Designing a minibinder against a NUDIX hydrolase

The target is a NUDIX hydrolase from Propionibacteriales.

Target sequence: MAADCLFTDQAGRLLVLDPPYKPTWDLPGGAVEQDESPRRAAQREVEEEIGLVVEPGALLAVDWVPQFGDFTEVVAFIFDGGVLTPSEIDRIALDPTEASAIRFVQLAEAEQLLDSNQYARVAAALDSLALSTTAYLENGSAPL

Starting binder sequence: MSAPQWYAMLPVRRRQKQLKREHPGIDEREEVEAINRLMREGGPQSKAEAERLIAELEELARR

A model of the two together, with the target as the first chain:
């Protein structure tokens, strides 16, 4: 399982991180550990990566990612991280081994930065946020 | 088509973060270089490649 938080700034732009070890960007988040709920994993990963302690909000999307080669299937979760204030943004502290930079981007820009599967999940999570719903996805697409 | 990069790296990132907590003195530059080398070659294409990178990170932590 993987768990991420969707953050926006007061202009509605998405927070994305630039990992130093790969060309594509990510949301704050990561792998769920043993005996850890996805919500607690998202909270822990956010603190580790950007130095903020947050309580994750509503579940925005759940995505079943099928097996690829000998990699097992994964379930990915996106929680609402909320709207970051300027003072919270000023308190962001990056671990340079986890992220070399952050950006606040519009969804169209996020398409250029995220891989296509993650972008589809993020786009669905934004729609869910606006509608106060939760999206169920299979490999980045709603089956219905 | 290749696996999404975040997906292929999930087990590697999980272990990397565990090792950093267990070994706060780990040489992070060597760790990042090992990962970047594999990612320049297209990233892990199998579970076995991901496990070999994990083993390399574990060896770096023991130094």
């Amino acid at each position: 399982m993987a768990a991420d938080c969707l953050f926006t700034d007061q202009a509605g732009r998405l927070l994305v991180l630039d990992p130093p070890y790969k060309p594509t960007w990510d949301l704050p988040g990561g792998a769920v550990e043993q005996d850890e709920s996805p919500r607690r994993a998202a909270q822990r990963e956010v603190e580790e990566e950007i130095g903020l302690v947050v309580e994750p909000g509503a579940l925005l999307a759940v995505d079943w990612v099928p097996q690829f080669g000998d990699f097992t299937e994964v379930v990915a979760f996106i929680f609402d991280g909320g709207v970051l204030t300027p003072s919270e943004i000023d308190r962001i502290a990056l671990d340079p081994t986890e992220a070399s930079a952050i950006r606040f981007v519009q969804l169209a820009e996020a398409e250029q930065l995220l891989d296509s599967n993650q972008y589809a999940r993020v786009a669905a999570a934004l729609d869910s946020l606006a509608l106060s719903t939760t999206a169920y996805l299979e490999n980045g697409s709603a089956p219905l | 088509m290749s696996a999404p990069q975040w997906y292929a790296m999930l087990p590697v990132r999980r272990r990397q973060k565990q090792l950093k907590r267990e070994h706060p003195g780990i040489d992070e530059r060597e760790e990042v270089e090992a990962i970047n080398r594999l990612m320049r070659e297209g990233g892990p294409q199998s579970k076995a490649e991901a496990e070999r990178l994990i083993a390399e990170l574990e060896e770096l932590a023991r130094r």

The structures and binding effects described here may be plausible, but all are computed predictions rather than measurements.

What happens with Met9Phe and Met39Trp? The binder's Met9, in helix 1, rests against the target's Tyr21, and its Met39, in helix 2, against the target's Lys22.

Prediction: The pair impairs binding, so the starting design remains the template, the best design so far, on which each candidate is built. The candidate cannot be placed reliably on the target. Two bulky rings may crowd this target loop, though neither can be blamed alone.

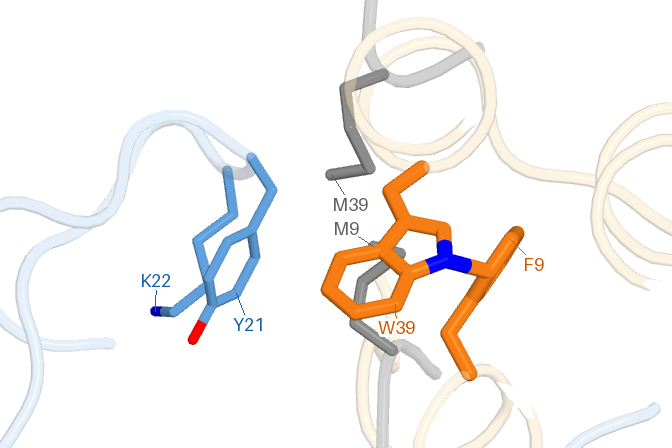
Met9Phe and Met39Trp beside the target's Tyr21 and Lys22, with old side chains gray, new ones orange and target residues blue. Dashes in these pictures mark polar contacts in a single prediction; the discussion ignores those that don't recur across predictions.

How about Met9Leu, Arg29Leu and Ser46Thr? Met9 touches the target's Tyr21, Arg29 in helix 2 has no lasting target contact, and the loop residue Ser46 grazes the target's Asp70 and Phe71.

Prediction: Binding improves, and this candidate becomes the template. Leu9 meets both Tyr21 and Lys22 of the target, while the other two positions gain nothing. The binder's Tyr7 picks up the target's Phe68 and loses Val65. Leucine may fit the target's ring and lysine stem more snugly, but its share of the gain is uncertain.

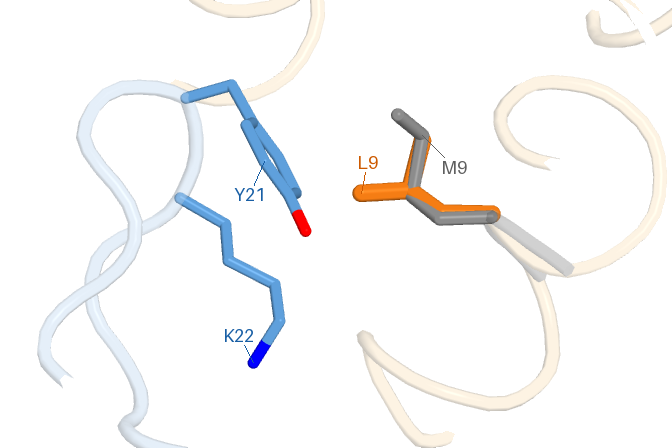
Met9Leu with the target's Tyr21 and Lys22.

What does Leu10Phe do? In helix 1, Leu10 sits on a nonpolar patch formed by the target's Ala2, Ala31 and Val74.

Prediction: It impairs binding and is dropped. Phe10 keeps both alanines but loses Val74, and contacts shift near the binder's N-terminus. The flat, rigid ring probably matches this patch less well than leucine does.

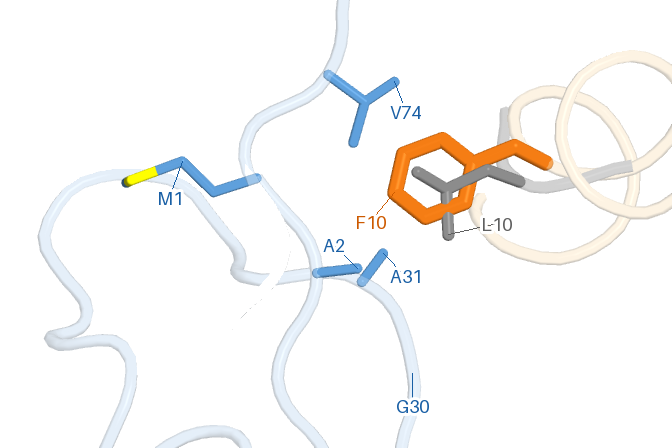
Leu10Phe among the target's Ala2, Ala31 and Val74.

What follows from Lys17Tyr with Asn36Met? Lys17, in helix 1, forms salt bridges with the target's Glu45, Glu48, Glu49 and Glu98. Asn36, in helix 2, hydrogen-bonds to the backbone of the target's Pro20 and touches its Tyr21.

Prediction: Binding is greatly impaired, and the template stays. No dependable bound arrangement emerges. Taking a positive charge out of a glutamate cluster is probably costly, but methionine also cannot replace asparagine's hydrogen bond, so both mutations may contribute.

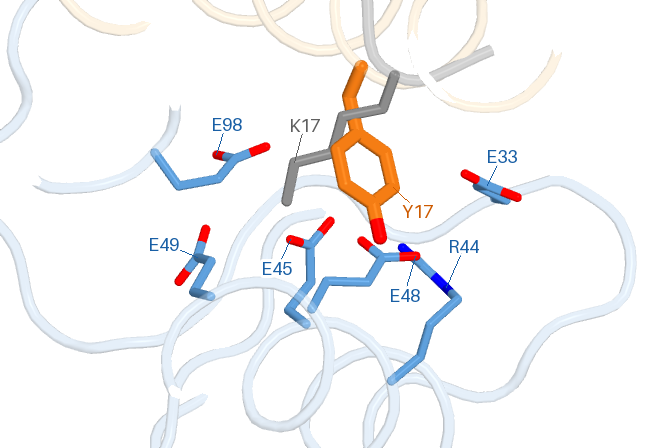
Lys17Tyr, overlaid on the template's pose, near the target's Glu45, Glu48, Glu49 and Glu98.

How does Leu10Phe fare alongside Val32Leu and Thr46Glu? Leu10 covers the target's Ala2, Ala31 and Val74, while Val32 in helix 2 meets the target's Pro20, Tyr21 and Thr97. Thr46 brushes the target's Asp70 and Phe71.

Prediction: The trio severely impairs binding and is discarded. Its position on the target is uncertain. Leu10Phe was already unfavorable alone, and extra bulk at position 32 or a negative charge near the target's Asp70 could add to the cost.

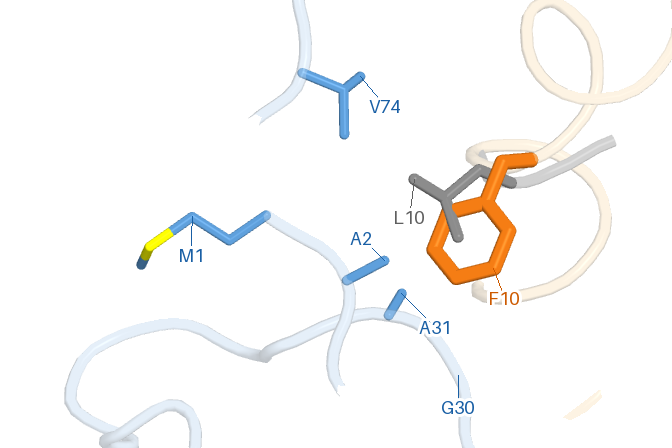
Leu10Phe, overlaid on the template's pose, with the target's Ala2, Ala31 and Val74.

What about Ile26Val? Ile26 lies in a binder loop and makes no consistent contact with the target.

Prediction: Binding is essentially unchanged, so the template keeps isoleucine. Valine also stays clear of the target, and one fewer carbon seems to matter little here.

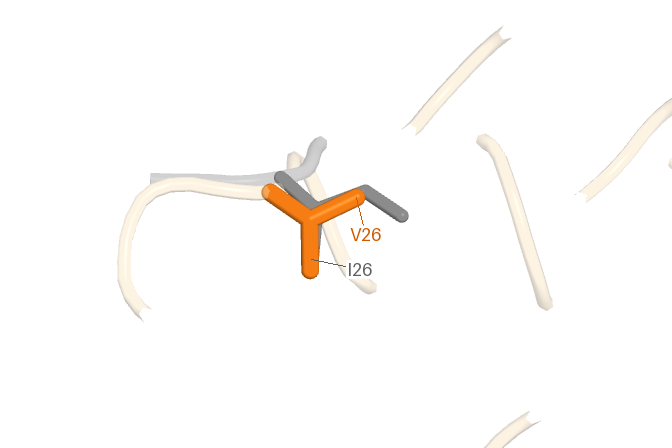
Ile26Val, with no target residue near enough to show.

What comes of Gln5Tyr, Glu28Arg and Asn36Gln? Gln5, in helix 1, touches the target's Pro23 and hydrogen-bonds to its Thr24 and Asp115. Glu28, in helix 2, hydrogen-bonds to the target's Thr97 but lies near its like-charged Asp95. Asn36 engages the target's Pro20 backbone and Tyr21.

Prediction: Binding stays about level, and none is kept. Tyr5 lies against the target's Lys22 and Pro23, Arg28 has no stable partner, and Gln36 retains only the target's Tyr21. The old hydrogen bonds disappear, so either they contribute little, or new packing and reduced repulsion make up for them.

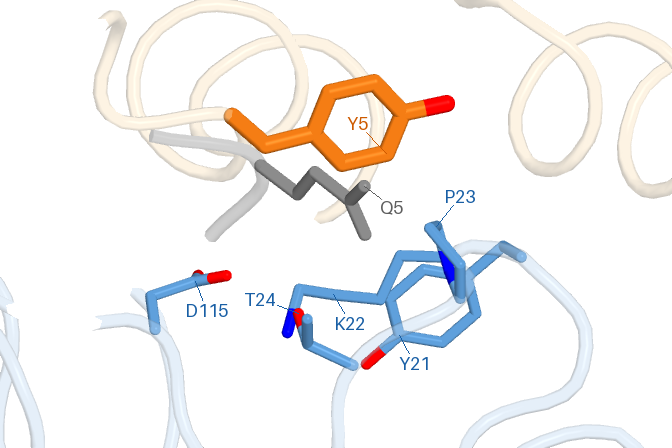
Gln5Tyr near the target's Lys22, Pro23, Thr24 and Asp115.

What is the effect of Pro4Ala with Glu31Met? Pro4, early in helix 1, leans on the target's Asp115, while Glu31 in helix 2 has no regular target partner.

Prediction: Together they improve binding, and both enter the template. Ala4 touches the target's Phe68, and Met31 stays off the interface. The binder's Tyr7 gains the target's Val65 and a hydrogen bond to its Pro66 backbone, although the binder's Gln5 loses some contacts. Alanine may let the start of the helix settle differently, but an indirect effect of Met31 is also possible.

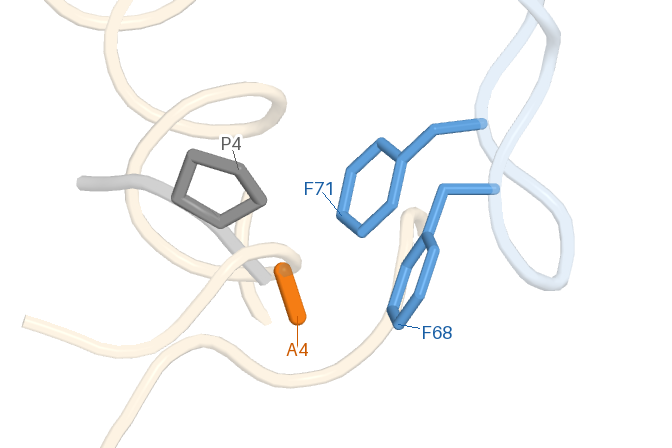
Pro4Ala beside the target's Phe68 and Phe71, with the earlier binder overlaid on the new pose.

What if Ala4Pro is combined with Leu9Phe? Ala4 contacts the target's Phe68, and Leu9 the target's Tyr21 and Lys22.

Prediction: This strongly impairs binding, leaving the template as it is. Pro4 still reaches the target's Phe68, but Phe9 holds only the target's Tyr21, and the binder's Tyr7 stops packing against the target's Pro66. A stiff proline and a larger ring may together displace helix 1.

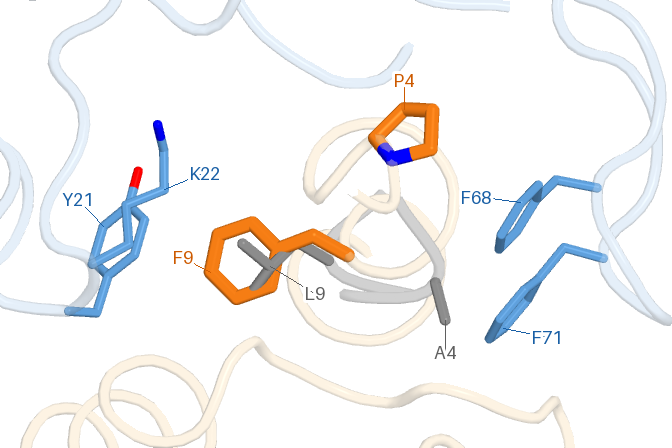
Leu9Phe and Ala4Pro with the target's Tyr21, Lys22, Phe68 and Phe71.

How does Leu9Glu compare? It puts a negative charge where leucine nestles against the target's Tyr21 and Lys22.

Prediction: There is no clear change in binding, and leucine stays. Glu9 still packs against both residues, adding a hydrogen bond to Tyr21 and a salt bridge to Lys22. Those gains may be offset by repulsion from the target's nearby Asp26 and the cost of stripping water from a charge.

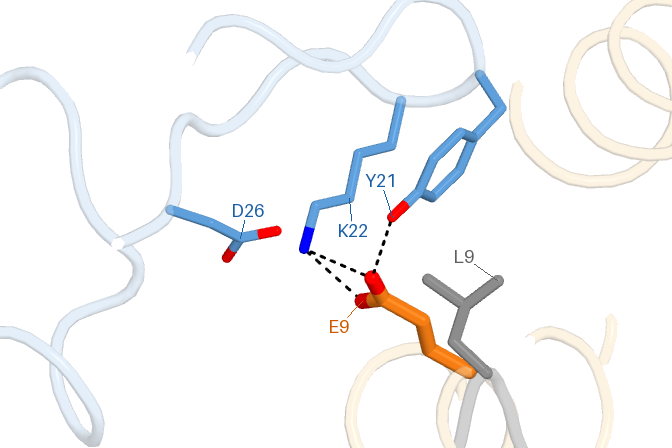
Leu9Glu with the target's Tyr21, Lys22 and Asp26.

What happens with Arg21Ala? The binder's Arg21, late in helix 1, forms salt bridges with the target's Glu33 and Glu48, while sitting close to its positively charged Arg44.

Prediction: The mutation impairs binding and is not kept. Alanine makes no lasting target contact, and the binder's Lys20 also loses its salt bridge to the target's Glu98. Arginine's attraction to the glutamates apparently outweighs the neighboring repulsion.

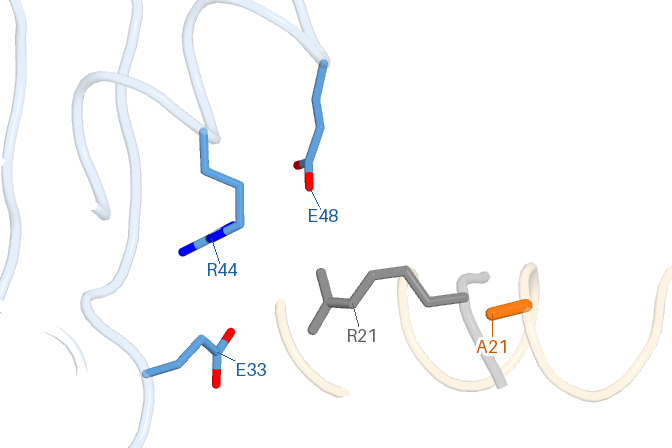
Arg21Ala near the target's Glu33, Arg44 and Glu48.

And Leu9Ile? This replaces the leucine touching the target's Tyr21 and Lys22 with its isomer.

Prediction: Binding is impaired, so Leu9 remains. Ile9 keeps neither contact. Isoleucine branches right beside the backbone, which restricts its orientation in a helix. Leucine and glutamate branch farther out, which may explain why both reach this loop despite their different chemistry.

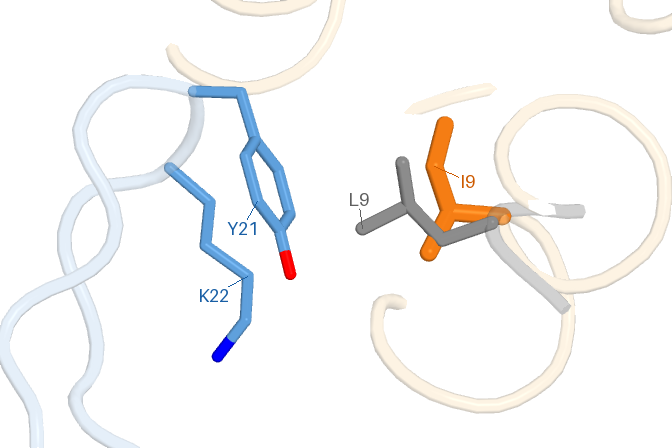
Leu9Ile beside the target's Tyr21 and Lys22.

What does Arg21Met do? It places a long, neutral side chain where arginine pairs with the target's Glu33 and Glu48.

Prediction: It impairs binding, and arginine is retained. Met21 finds no stable partner on the target. Since both alanine and methionine fall short, the position probably depends on positive charge more than on length alone.

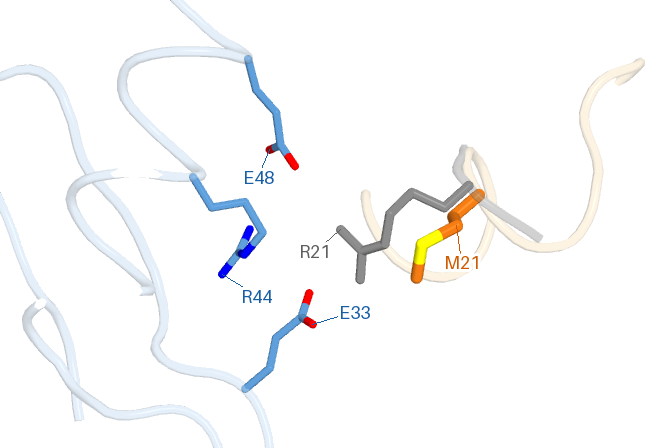
Arg21Met near the target's Glu33, Arg44 and Glu48.

How do Ala8Leu, Arg13Lys and Gln45Glu fare together? In helix 1, Ala8 touches the target's Phe71, and Arg13 hydrogen-bonds to and rests on the target's Tyr21 while pairing with its Glu98. The binder's loop residue Gln45 skims the target's Phe71.

Prediction: They impair binding by a wide margin and are set aside. The binder's Leu8 and Glu45 have the same contacts as their predecessors. Lys13 keeps the packing and salt bridge but loses the hydrogen bond. That loss could matter, as could leucine's bulk or the added negative charge, and this candidate cannot separate them.

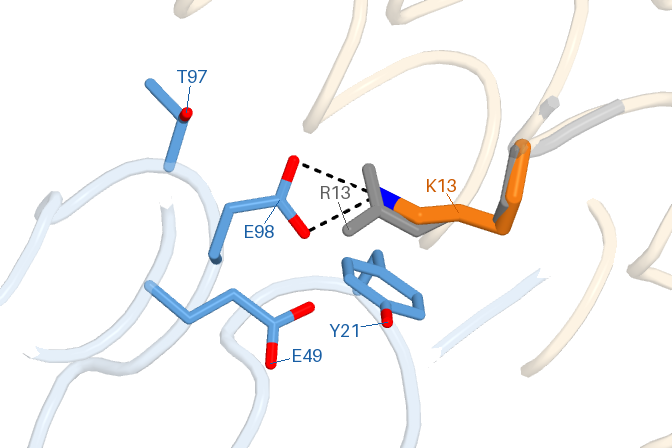
Arg13Lys with the target's Tyr21, Glu49, Thr97 and Glu98.

What about Pro11Arg? Pro11 sits within helix 1 and has no sustained contact with the target.

Prediction: This single mutation improves binding and joins the template. Arg11 makes no lasting target contact either, but the neighboring Leu10 now packs against the target's Ala2 and Ala31 again. Proline interrupts a helix's backbone hydrogen bonds, so replacing it probably steadies helix 1. The added positive charge might also suit the acidic target surface.

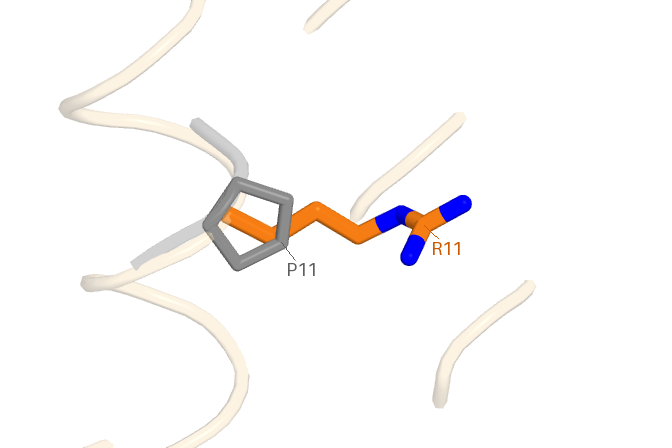
Pro11Arg, with no target residue close enough to appear.

What results from Glu28Ala and Ala34Leu, both in helix 2? Glu28 lies near the target's similarly charged Asp95, and Ala34 has no regular target contact.

Prediction: Binding is much the same, and neither is adopted. Ala28 touches the target's Thr97, while Leu34 remains off the interface. Removing the repulsion brings no evident benefit in this pairing, perhaps because water already screens it.

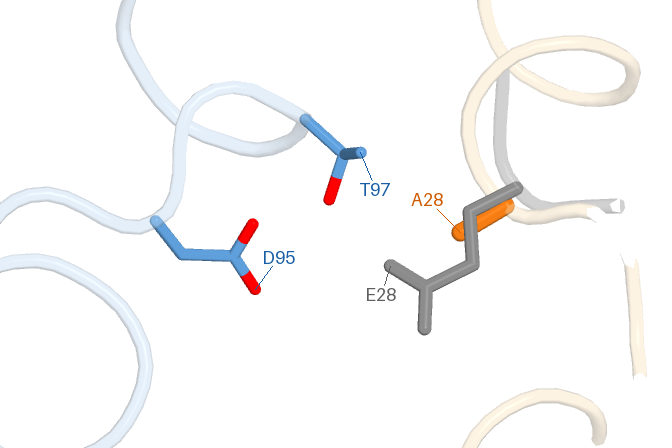
Glu28Ala beside the target's Asp95 and Thr97.

How does Leu60Ile turn out? Leu60 belongs to helix 3 and has no consistent partner on the target.

Prediction: Binding is about unchanged, and the template keeps leucine. Ile60 gains no contact, so the interface probably does not feel the swap.

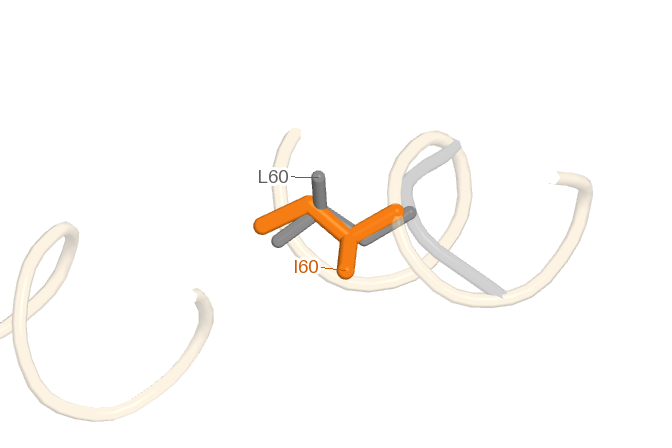
Leu60Ile, with no target residue in range.

What do Ala4Trp, Tyr7Lys and Arg14Val do in helix 1? Ala4 touches the target's Phe68, and Arg14 the target's Ala31. Tyr7 nests among the target's Val65, Pro66, Phe68, Phe71 and Val74, hydrogen-bonding to the Pro66 backbone.

Prediction: Binding is heavily impaired, and the candidate is dropped. Trp4 reaches both target phenylalanines, while Val14 hardly meets the target's Ala31. Lys7 hydrogen-bonds to the target's backbone at Val65, Pro66 and Thr72 but no longer packs against Pro66 or Phe68. Replacing a ring with a charge in this nonpolar site is a likely cost, though the other mutations may share the blame.

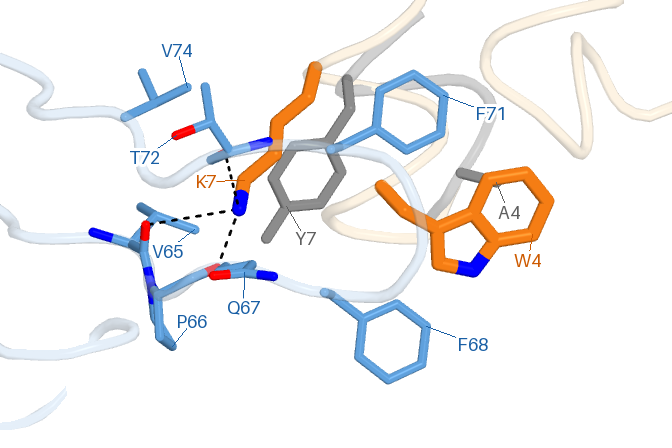
Tyr7Lys and Ala4Trp among the target's Val65, Pro66, Phe68, Phe71 and Val74.

The best design overall carries Pro4Ala, Met9Leu, Pro11Arg, Arg29Leu, Glu31Met and Ser46Thr. It is predicted to bind far better than the starting design, with a confidently modelled interface.

Final binder sequence: MSAAQWYALLRVRRRQKQLKREHPGIDELEMVEAINRLMREGGPQTKAEAERLIAELEELARR

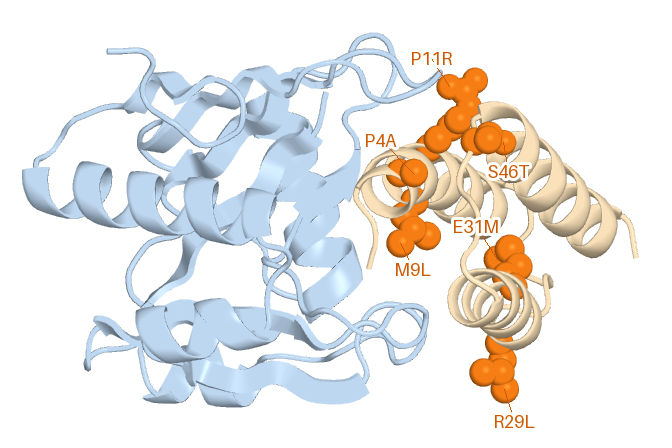
The whole final complex, with the target pale blue, the binder pale orange and side chains that differ from the start as orange spheres.

The predictions favor a binder whose first helix carries most of the interface, with a nonpolar beginning and a positively charged end. At the beginning, the binder's Trp6 and Tyr7 lay aromatic rings against the target's Val65 and Val74, while alanines at binder positions 3, 4 and 8 meet the target's Phe68 or Phe71. Position 9 suits leucine, or about equally glutamate, against the target's Tyr21 and Lys22. Position 10 prefers leucine to phenylalanine, and position 11 prefers arginine to proline, probably for the sake of the helix.

Farther along, the favored design presents Arg13, Lys17, Lys20 and Arg21 to the target's acidic residues, including Glu33, Glu45, Glu48, Glu49 and Glu98. The case for positive charge is clearest at position 21, the only one of these changed alone. Helix 2 adds support, with Val32, Ile35, Asn36 and Met39 lining the target's loop from Pro20 to Lys22.

The predictions argue against isoleucine at binder position 9, phenylalanine at 10 and neutral residues at 21. Phenylalanine at 9 and replacing Tyr7, Arg13 or Lys17 also look risky, though that evidence comes only from combined mutations.